The target was limonene-1,2-epoxide hydrolase from Sphingomonadales, and the starting design was a 65-residue helical minibinder.

Target sequence: MSAQRTVEDFLDAWSGGIDAIRCSFQGYFTDQTVWENVGMSTTVGAQQGLSIIDEFERTADMGAIIVDMMYIATDGNRVLTERIDRIMGKDGSEKLAIRLMGIFEVEGGKIVHWRDYFDTAPLTVSN

Starting design: SEAERRFAARALIYAMELSQAVKENGDPNSPPGQEAVRRNRRQFRRWLREQGFDEELAKFDELEQ

The predicted pose of the binder on its target:
């Protein structure tokens, strides 16, 4: 499976709901996978990554994430994405849309390093 | 709505800040880890109150039981 297909399958799984999101982290992460939300958090392995997902679901009733892929490019085992992550509530309404750039490093069909770059100012202020 | 967007955005930031603070203090069950959890919770609760998210604050406090 190509590095690009691995990333696309990972992200596309999120539309299936919270259980699909959890399964995707468990299936595509290794114990050593580093996920960075640059400037905010760094996690190692699926359990630490899922602590963010679980806390957000608990506090904001997140139901799914719809990923709009704007551009995707691959350089060897690195996949670069420009995307919008649309946070859907359990009621089916869109609660938040995050425009971001992400870089994934893929080895053997697993994500070993993932960095998301996004502007935190819109997340912390009105507008 | 705009209020829902602002709440969701801040809740996401809270989740990331909590994860990072716990990691920086090691074990969430250690005294420094427990303090990191309380500090992040207190900051999020203060923000909710200041912004008038009264229903969300009440729900958050119920979840922390």
């Amino acid at each position: 499976m190509s590095a690009q297909r691995t990333v696309e399958d990972f992200l596309d799984a999120w539309s299936g709901g919270i259980d699909a999101i959890r399964c995707s982290f468990q299936g595509y992460f290794t114990d050593q996978t580093v996920w960075e939300n640059v400037g905010m958090s760094t996690t190692v392995g699926a359990q630490q990554g899922l602590s963010i997902i679980d806390e957000f679901e608990r506090t904001a009733d997140m139901g799914a994430i719809i990923v709009d892929m704007m551009y995707i490019a691959t350089d060897g085992n690195r996949v670069l994405t420009e995307r919008i992550d649309r946070i859907m509530g359990k009621d089916g309404s869109e609660k938040l849309a995050i425009r971001l750039m992400g870089i994934f490093e893929v080895e053997g069909g697993k994500i070993v390093h993932w960095r998301d770059y996004f502007d935190t100012a819109p997340l912390t202020v009105s507008n | 709505s705009e209020a829902e967007r602002r709440f969701a955005a801040r809740a996401l930031i809270y989740a990331m800040e909590l994860s990072q603070a716990v990691k920086e203090n090691g074990d969430p069950n250690s005294p420094p880890g427990q303090e990191a959890v309380r500090r992040n919770r207190r900051q999020f609760r203060r923000w909710l109150r200041e912004q008038g998210f009264d229903e969300e604050l009440a729900k958050f406090d119920e979840l922390e039981q």

The binder's first helix formed most of the interface. Its Ala11, Leu12 and Ala15 lay against target Phe56, while Met16 reached target Asn37, Met40, Ile52 and Phe118. Its third helix met the target around Arg58 and Thr59. All structures and effects described here were computed, and none was confirmed by experiment.

## Variant 1

A15T, F60P and E64L replaced an alanine lying against target Glu55 and Phe56, a phenylalanine on target Thr59, and a glutamate paired with target Arg58. With these substitutions, predicted affinity fell sharply. No reliable binding mode emerged. Threonine may have crowded the interface, or proline may have distorted the third helix.

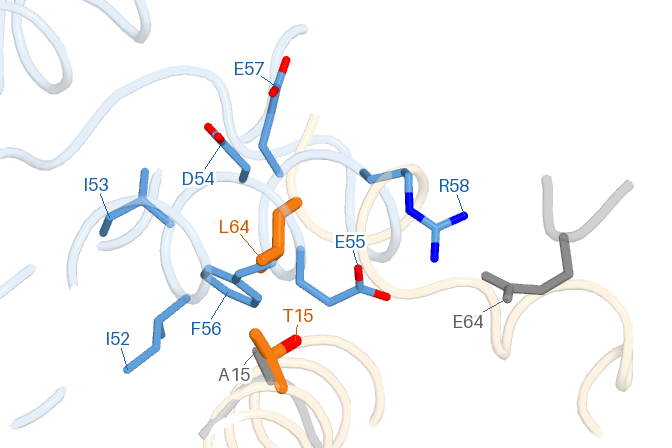
A15T and E64L overlaid on the starting pose beside target Ile52 to Arg58, with old side chains gray, new ones orange and target residues blue. Here and below, any dashes link polar atoms that lie close in one sampled model; the text goes by what most predictions agree on, which may be fewer bonds.

## Variant 2

F7L, K23L and E64D altered contacts with target Ala60, the Thr42 backbone and Arg58, respectively. Modelled engagement was severely impaired. Leu7 only grazed target Thr59, Leu23 rested on Thr42 without a hydrogen bond, and Asp64 scarcely reached Arg58. Binder Glu4 also approached the like-charged target Asp91. These changes may have acted together.

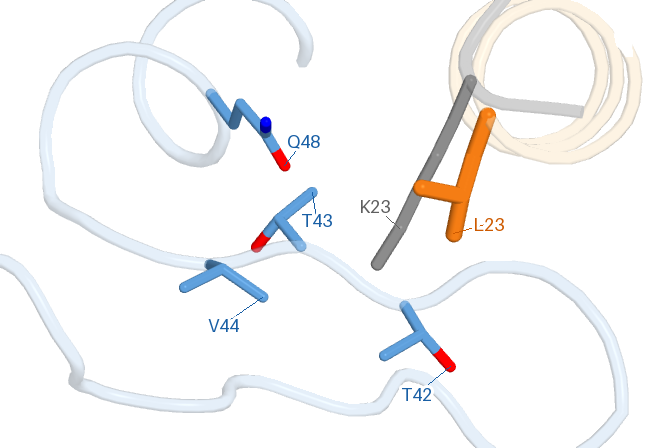
K23L beside target Thr42, Thr43, Val44 and Gln48.

## Variant 3

E2R, R5K and S19D changed residues that brushed target Ser126, hydrogen-bonded to the target Pro122 backbone and lay on target Ile52, respectively. The predicted result was a loss in affinity. Arg2 had no stable contact and Lys5 lost the backbone bond, while Asp19 gained a hydrogen bond to target Ser51. That bond may not have repaid the cost of placing a carboxylate against Ile52.

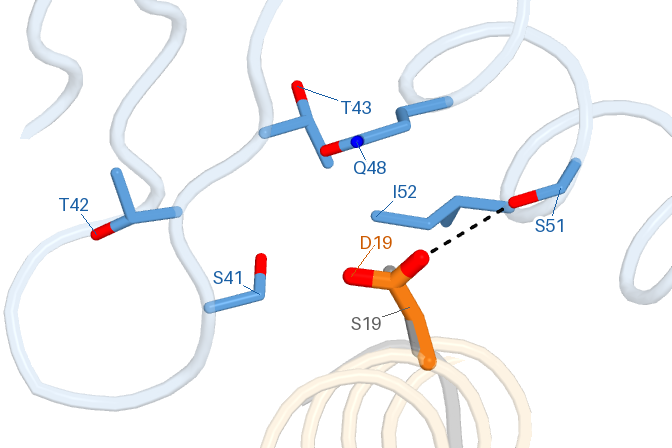
S19D near target Gln48, Ser51 and Ile52.

## Variant 4

R5K was combined with M16N and K23R. Arg5 and Lys23 had bonded to the target backbone at Pro122 and Thr42, and Met16 had contacted target Asn37, Met40, Ile52 and Phe118. The binder was predicted to bind better, and this became the working design.

Asn16 gave up Phe118 but hydrogen-bonded to target Asn37 and Ser41 while still touching Met40 and Ile52. Lys5 and Arg23 lacked their predecessors' backbone bonds, and the salt bridge from binder Lys59 to target Asp61 disappeared. An amide suited to this partly polar patch was a plausible, though unisolated, source of the gain.

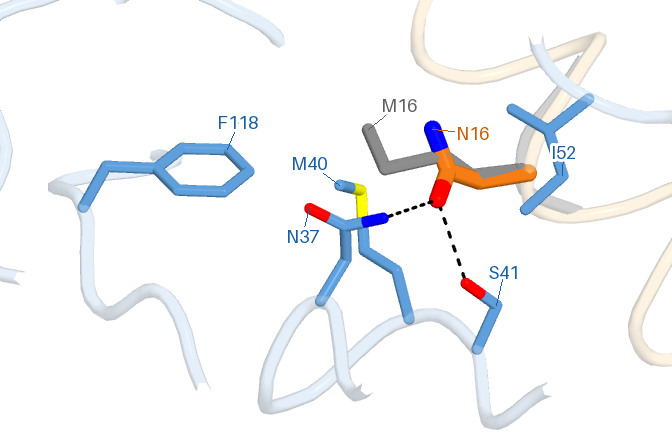
M16N among target Asn37, Met40, Ser41, Ile52 and Phe118.

## Variant 5

A8K, A11V and F60I replaced Ala8 on target Lys95 and Leu96, Ala11 on target Phe56 and Thr59, and Phe60, which skimmed Thr59. Predicted affinity dropped steeply. The model could not place the binder with confidence. Lys8 may have been repelled by target Lys95, and branched Val11 may have lacked room.

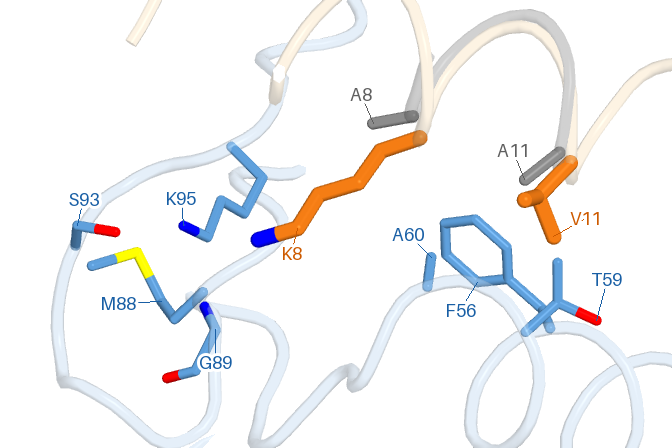
A11V and A8K overlaid on the working design's pose near target Phe56, Thr59, Ala60 and Lys95.

## Variant 6

E4Q and I13E changed the salt-bridge partner of target Lys95 and an isoleucine resting on target Leu123 and Thr124. Engagement was predicted to be greatly impaired. No dependable pose was found. Losing an ion pair and putting charge on a largely nonpolar patch could both have contributed.

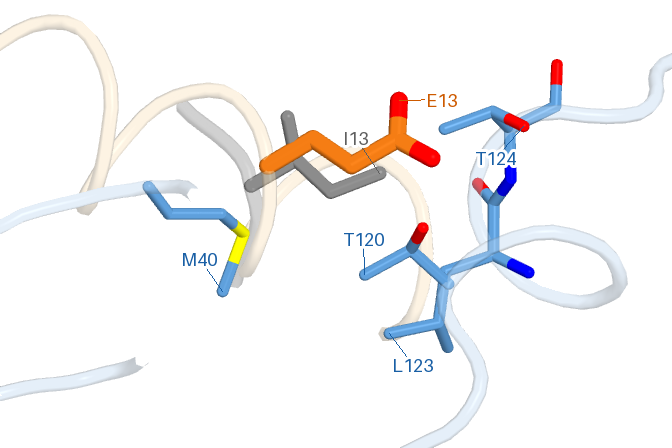
I13E overlaid on the working design's pose near target Met40, Leu123 and Thr124.

## Variant 7

A8V enlarged the alanine on target Lys95 and Leu96, and L63R replaced a leucine that lay against target Arg58 and bonded to it through the backbone. The prediction was a gain in affinity, and both substitutions entered the working design.

Val8 kept the earlier contacts and added target Phe56 and Ala60, suggesting that it filled spare hydrophobic space. Arg63 lay along Arg58 and hydrogen-bonded to its backbone, despite their like charges. The two contributions were not separated.

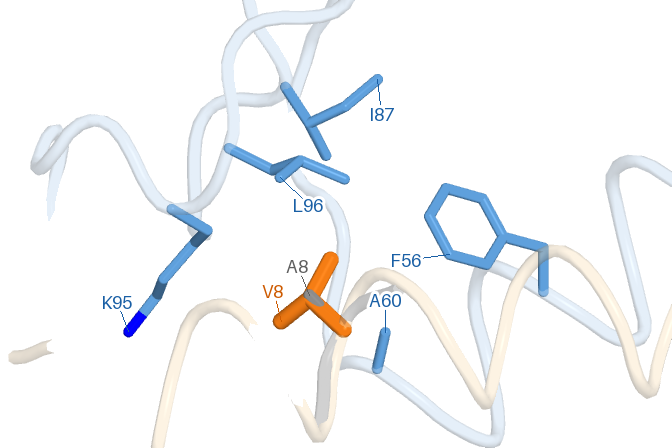
A8V among target Phe56, Ala60, Ile87, Lys95 and Leu96.

## Variant 8

A15Q and R23L replaced the alanine against target Glu55 and Phe56 and the arginine on target Thr42. The binder was expected to bind far worse. Its placement became uncertain. Glutamine may have been too large for position 15, although leucine at 23 had also appeared in the unfavorable variant 2.

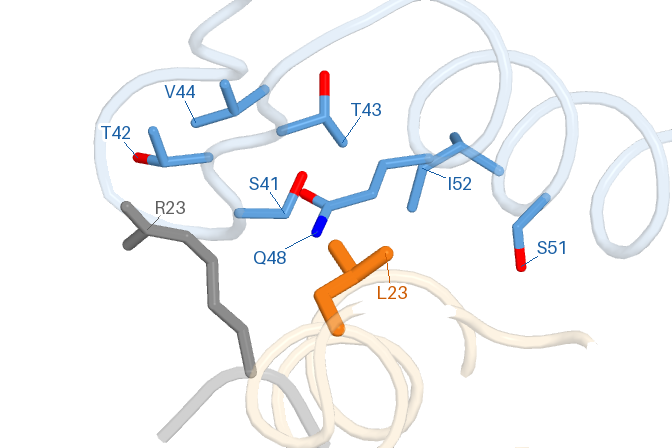
R23L near target Thr42, Val44 and Gln48.

## Variant 9

A9G, S19A and W47F changed Ala9 on target Leu96 and Leu123, Ser19 on target Ile52, and a tryptophan without lasting target contact. Predicted affinity held steady, and the working design was retained. Gly9 made only slight contact, Ala19 stayed on Ile52, and binder Lys5 settled against Leu96, perhaps compensating. The Ser19 hydroxyl appeared dispensable.

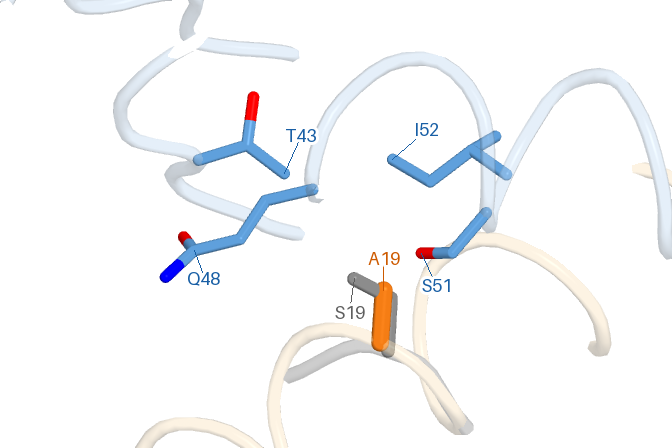
S19A near target Gln48, Ser51 and Ile52.

## Variant 10

R63M and E64L replaced two residues engaging target Arg58, the second through a salt bridge made close to the like-charged target Glu55. Modelled engagement was preserved, and the substitutions were not kept. Met63 still lay on Arg58, Leu64 had no stable contact, and binder Arg41 paired with Glu55. Relieved repulsion and the new ion pair may have offset the lost bonds.

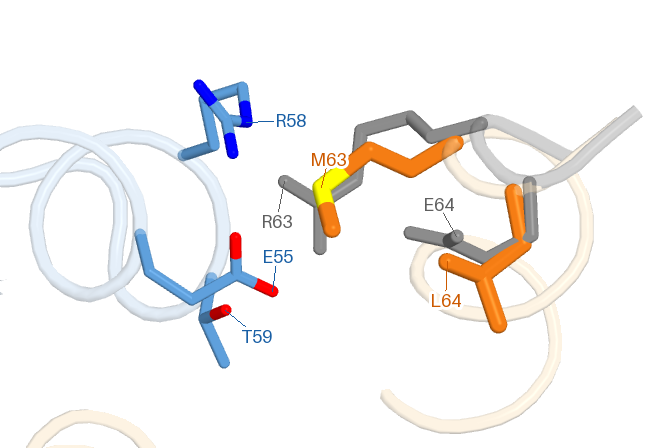
R63M and E64L beside target Glu55, Arg58 and Thr59.

## Variant 11

A9I, L18H and R23L altered contacts with target Leu96 and Leu123, Glu55, and Thr42, respectively. The predicted outcome was a large loss in affinity. No convincing complex formed. Isoleucine may have overfilled a position that tolerated glycine, but the other substitutions remained possible causes.

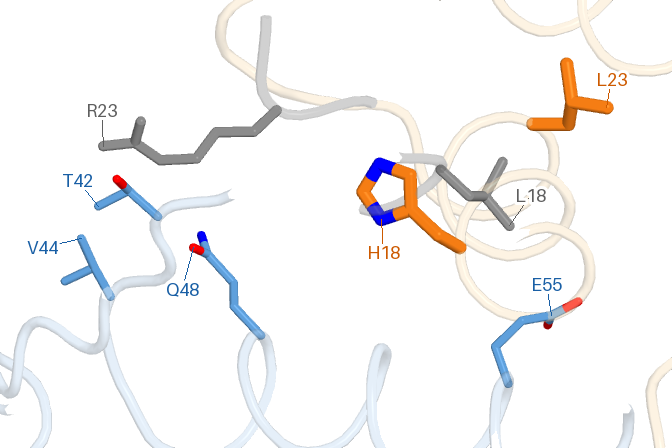
R23L and L18H overlaid on the working design's pose near target Thr42, Gln48 and Glu55.

## Variant 12

A15L, F44Y and E64R replaced Ala15 on target Glu55 and Phe56, Phe44 on target Thr59, and the glutamate paired with target Arg58. Binding was computed to be much worse. The binder had no well-defined position. Crowding at 15 again fitted the result, and Arg64 may also have been repelled by Arg58.

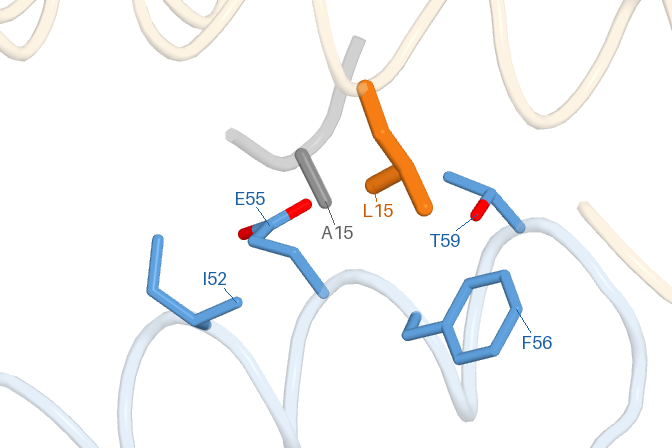
A15L near target Ile52, Glu55, Phe56 and Thr59.

## Variant 13

A11E and Q51D changed the alanine on target Phe56 and Thr59 and a glutamine with no persistent target contact. Predicted affinity fell markedly. No trustworthy pose remained. Glu11 was the likelier cause, since it brought bulk and charge to an aromatic surface near target Glu55.

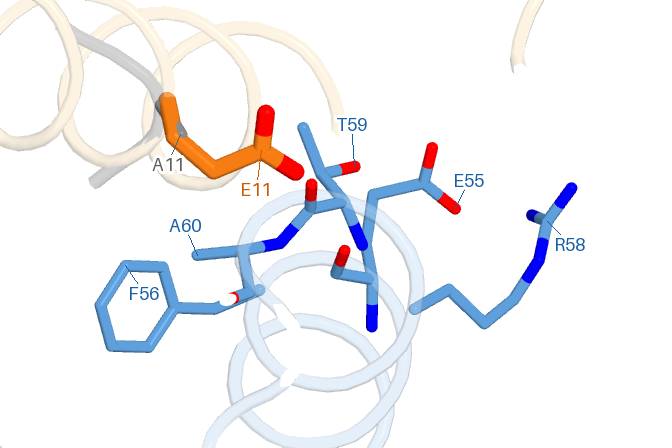
A11E overlaid on the working design's pose near target Glu55, Phe56 and Thr59.

## Variant 14

L12Q replaced the leucine on target Phe56, and R63L restored the original residue beside target Arg58. Predicted engagement was badly impaired. The model settled on no clear arrangement. Because earlier designs had accommodated Leu63, polar Gln12 in a hydrophobic site was the more probable reason.

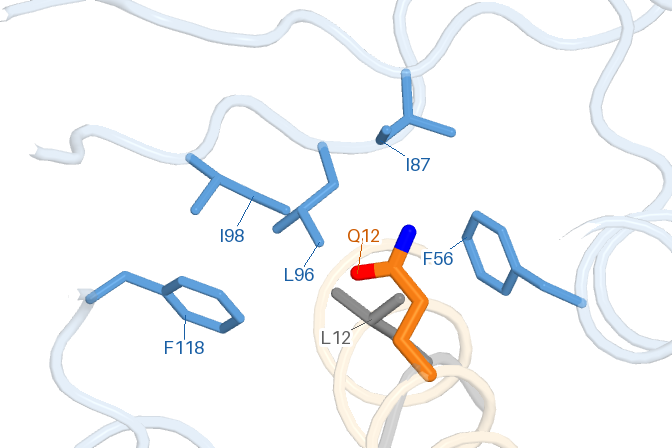
L12Q overlaid on the working design's pose among target Phe56, Ile87, Leu96, Ile98 and Phe118.

## Variant 15

A11Y enlarged the residue on target Phe56 and Thr59, while I13V shortened the one on target Met40. A substantial loss in affinity was predicted. The docking geometry was unresolved. Tyrosine probably exceeded the space at 11, consistent with the other replacements there.

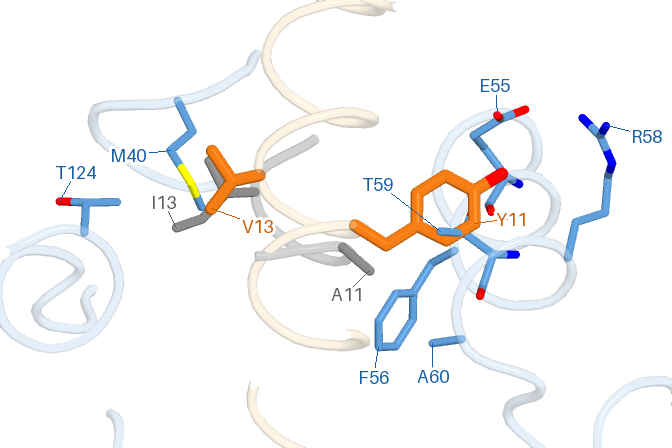
A11Y and I13V overlaid on the working design's pose near target Met40, Phe56, Thr59 and Thr124.

## Variant 16

E4N and Q20L replaced the glutamate paired with target Lys95 and a glutamine that touched target Ser41 and bonded to the Thr42 backbone. The binder was predicted to bind worse. Asn4 hardly reached Lys95, and Leu20 only brushed target Met40. Losing polar anchors at both ends of the contact probably accounted for the decline.

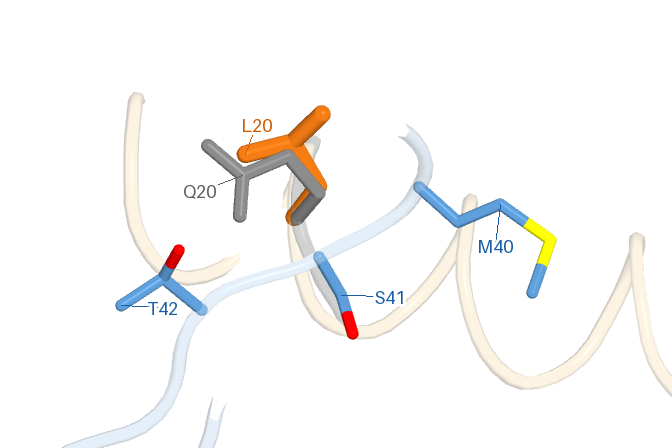
Q20L beside target Met40, Ser41 and Thr42.

## Final design and target preferences

The best design was variant 7, carrying R5K, A8V, M16N, K23R and L63R. It had a confidently modelled interface and was predicted to bind better than the starting design.

Final sequence: SEAEKRFVARALIYANELSQAVRENGDPNSPPGQEAVRRNRRQFRRWLREQGFDEELAKFDEREQ

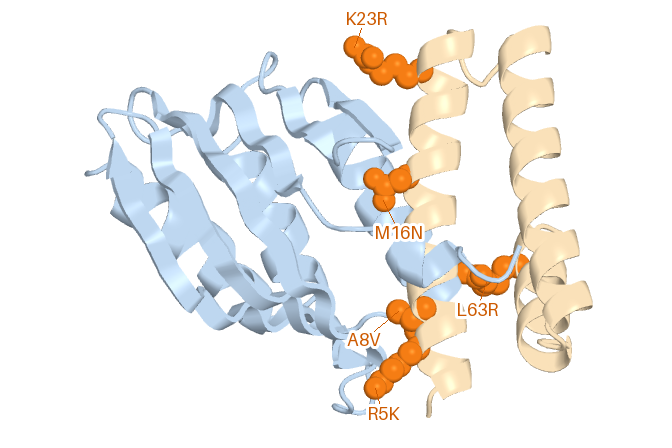
The final complex, with the target pale blue, the binder pale orange and side chains differing from the start as orange spheres.

The predictions favored a helix fitted closely around target Phe56, with compact hydrophobic Val8 and Leu12 and small alanines at 11 and 15. Binder position 9 suited a small residue, 13 a nonpolar one, and 19 serine or alanine. Around this core they favored Asn16 for target Asn37 and Ser41, Gln20 for the target Thr42 backbone, and Glu4 for target Lys95. The charges at 63 and 64 could be removed together with little predicted effect.

Every variant that enlarged position 11 or 15, made 12 or 13 polar, or placed lysine at 8 or leucine at 23 was strongly disfavored. Those choices appeared best avoided, although each was tested only alongside other substitutions.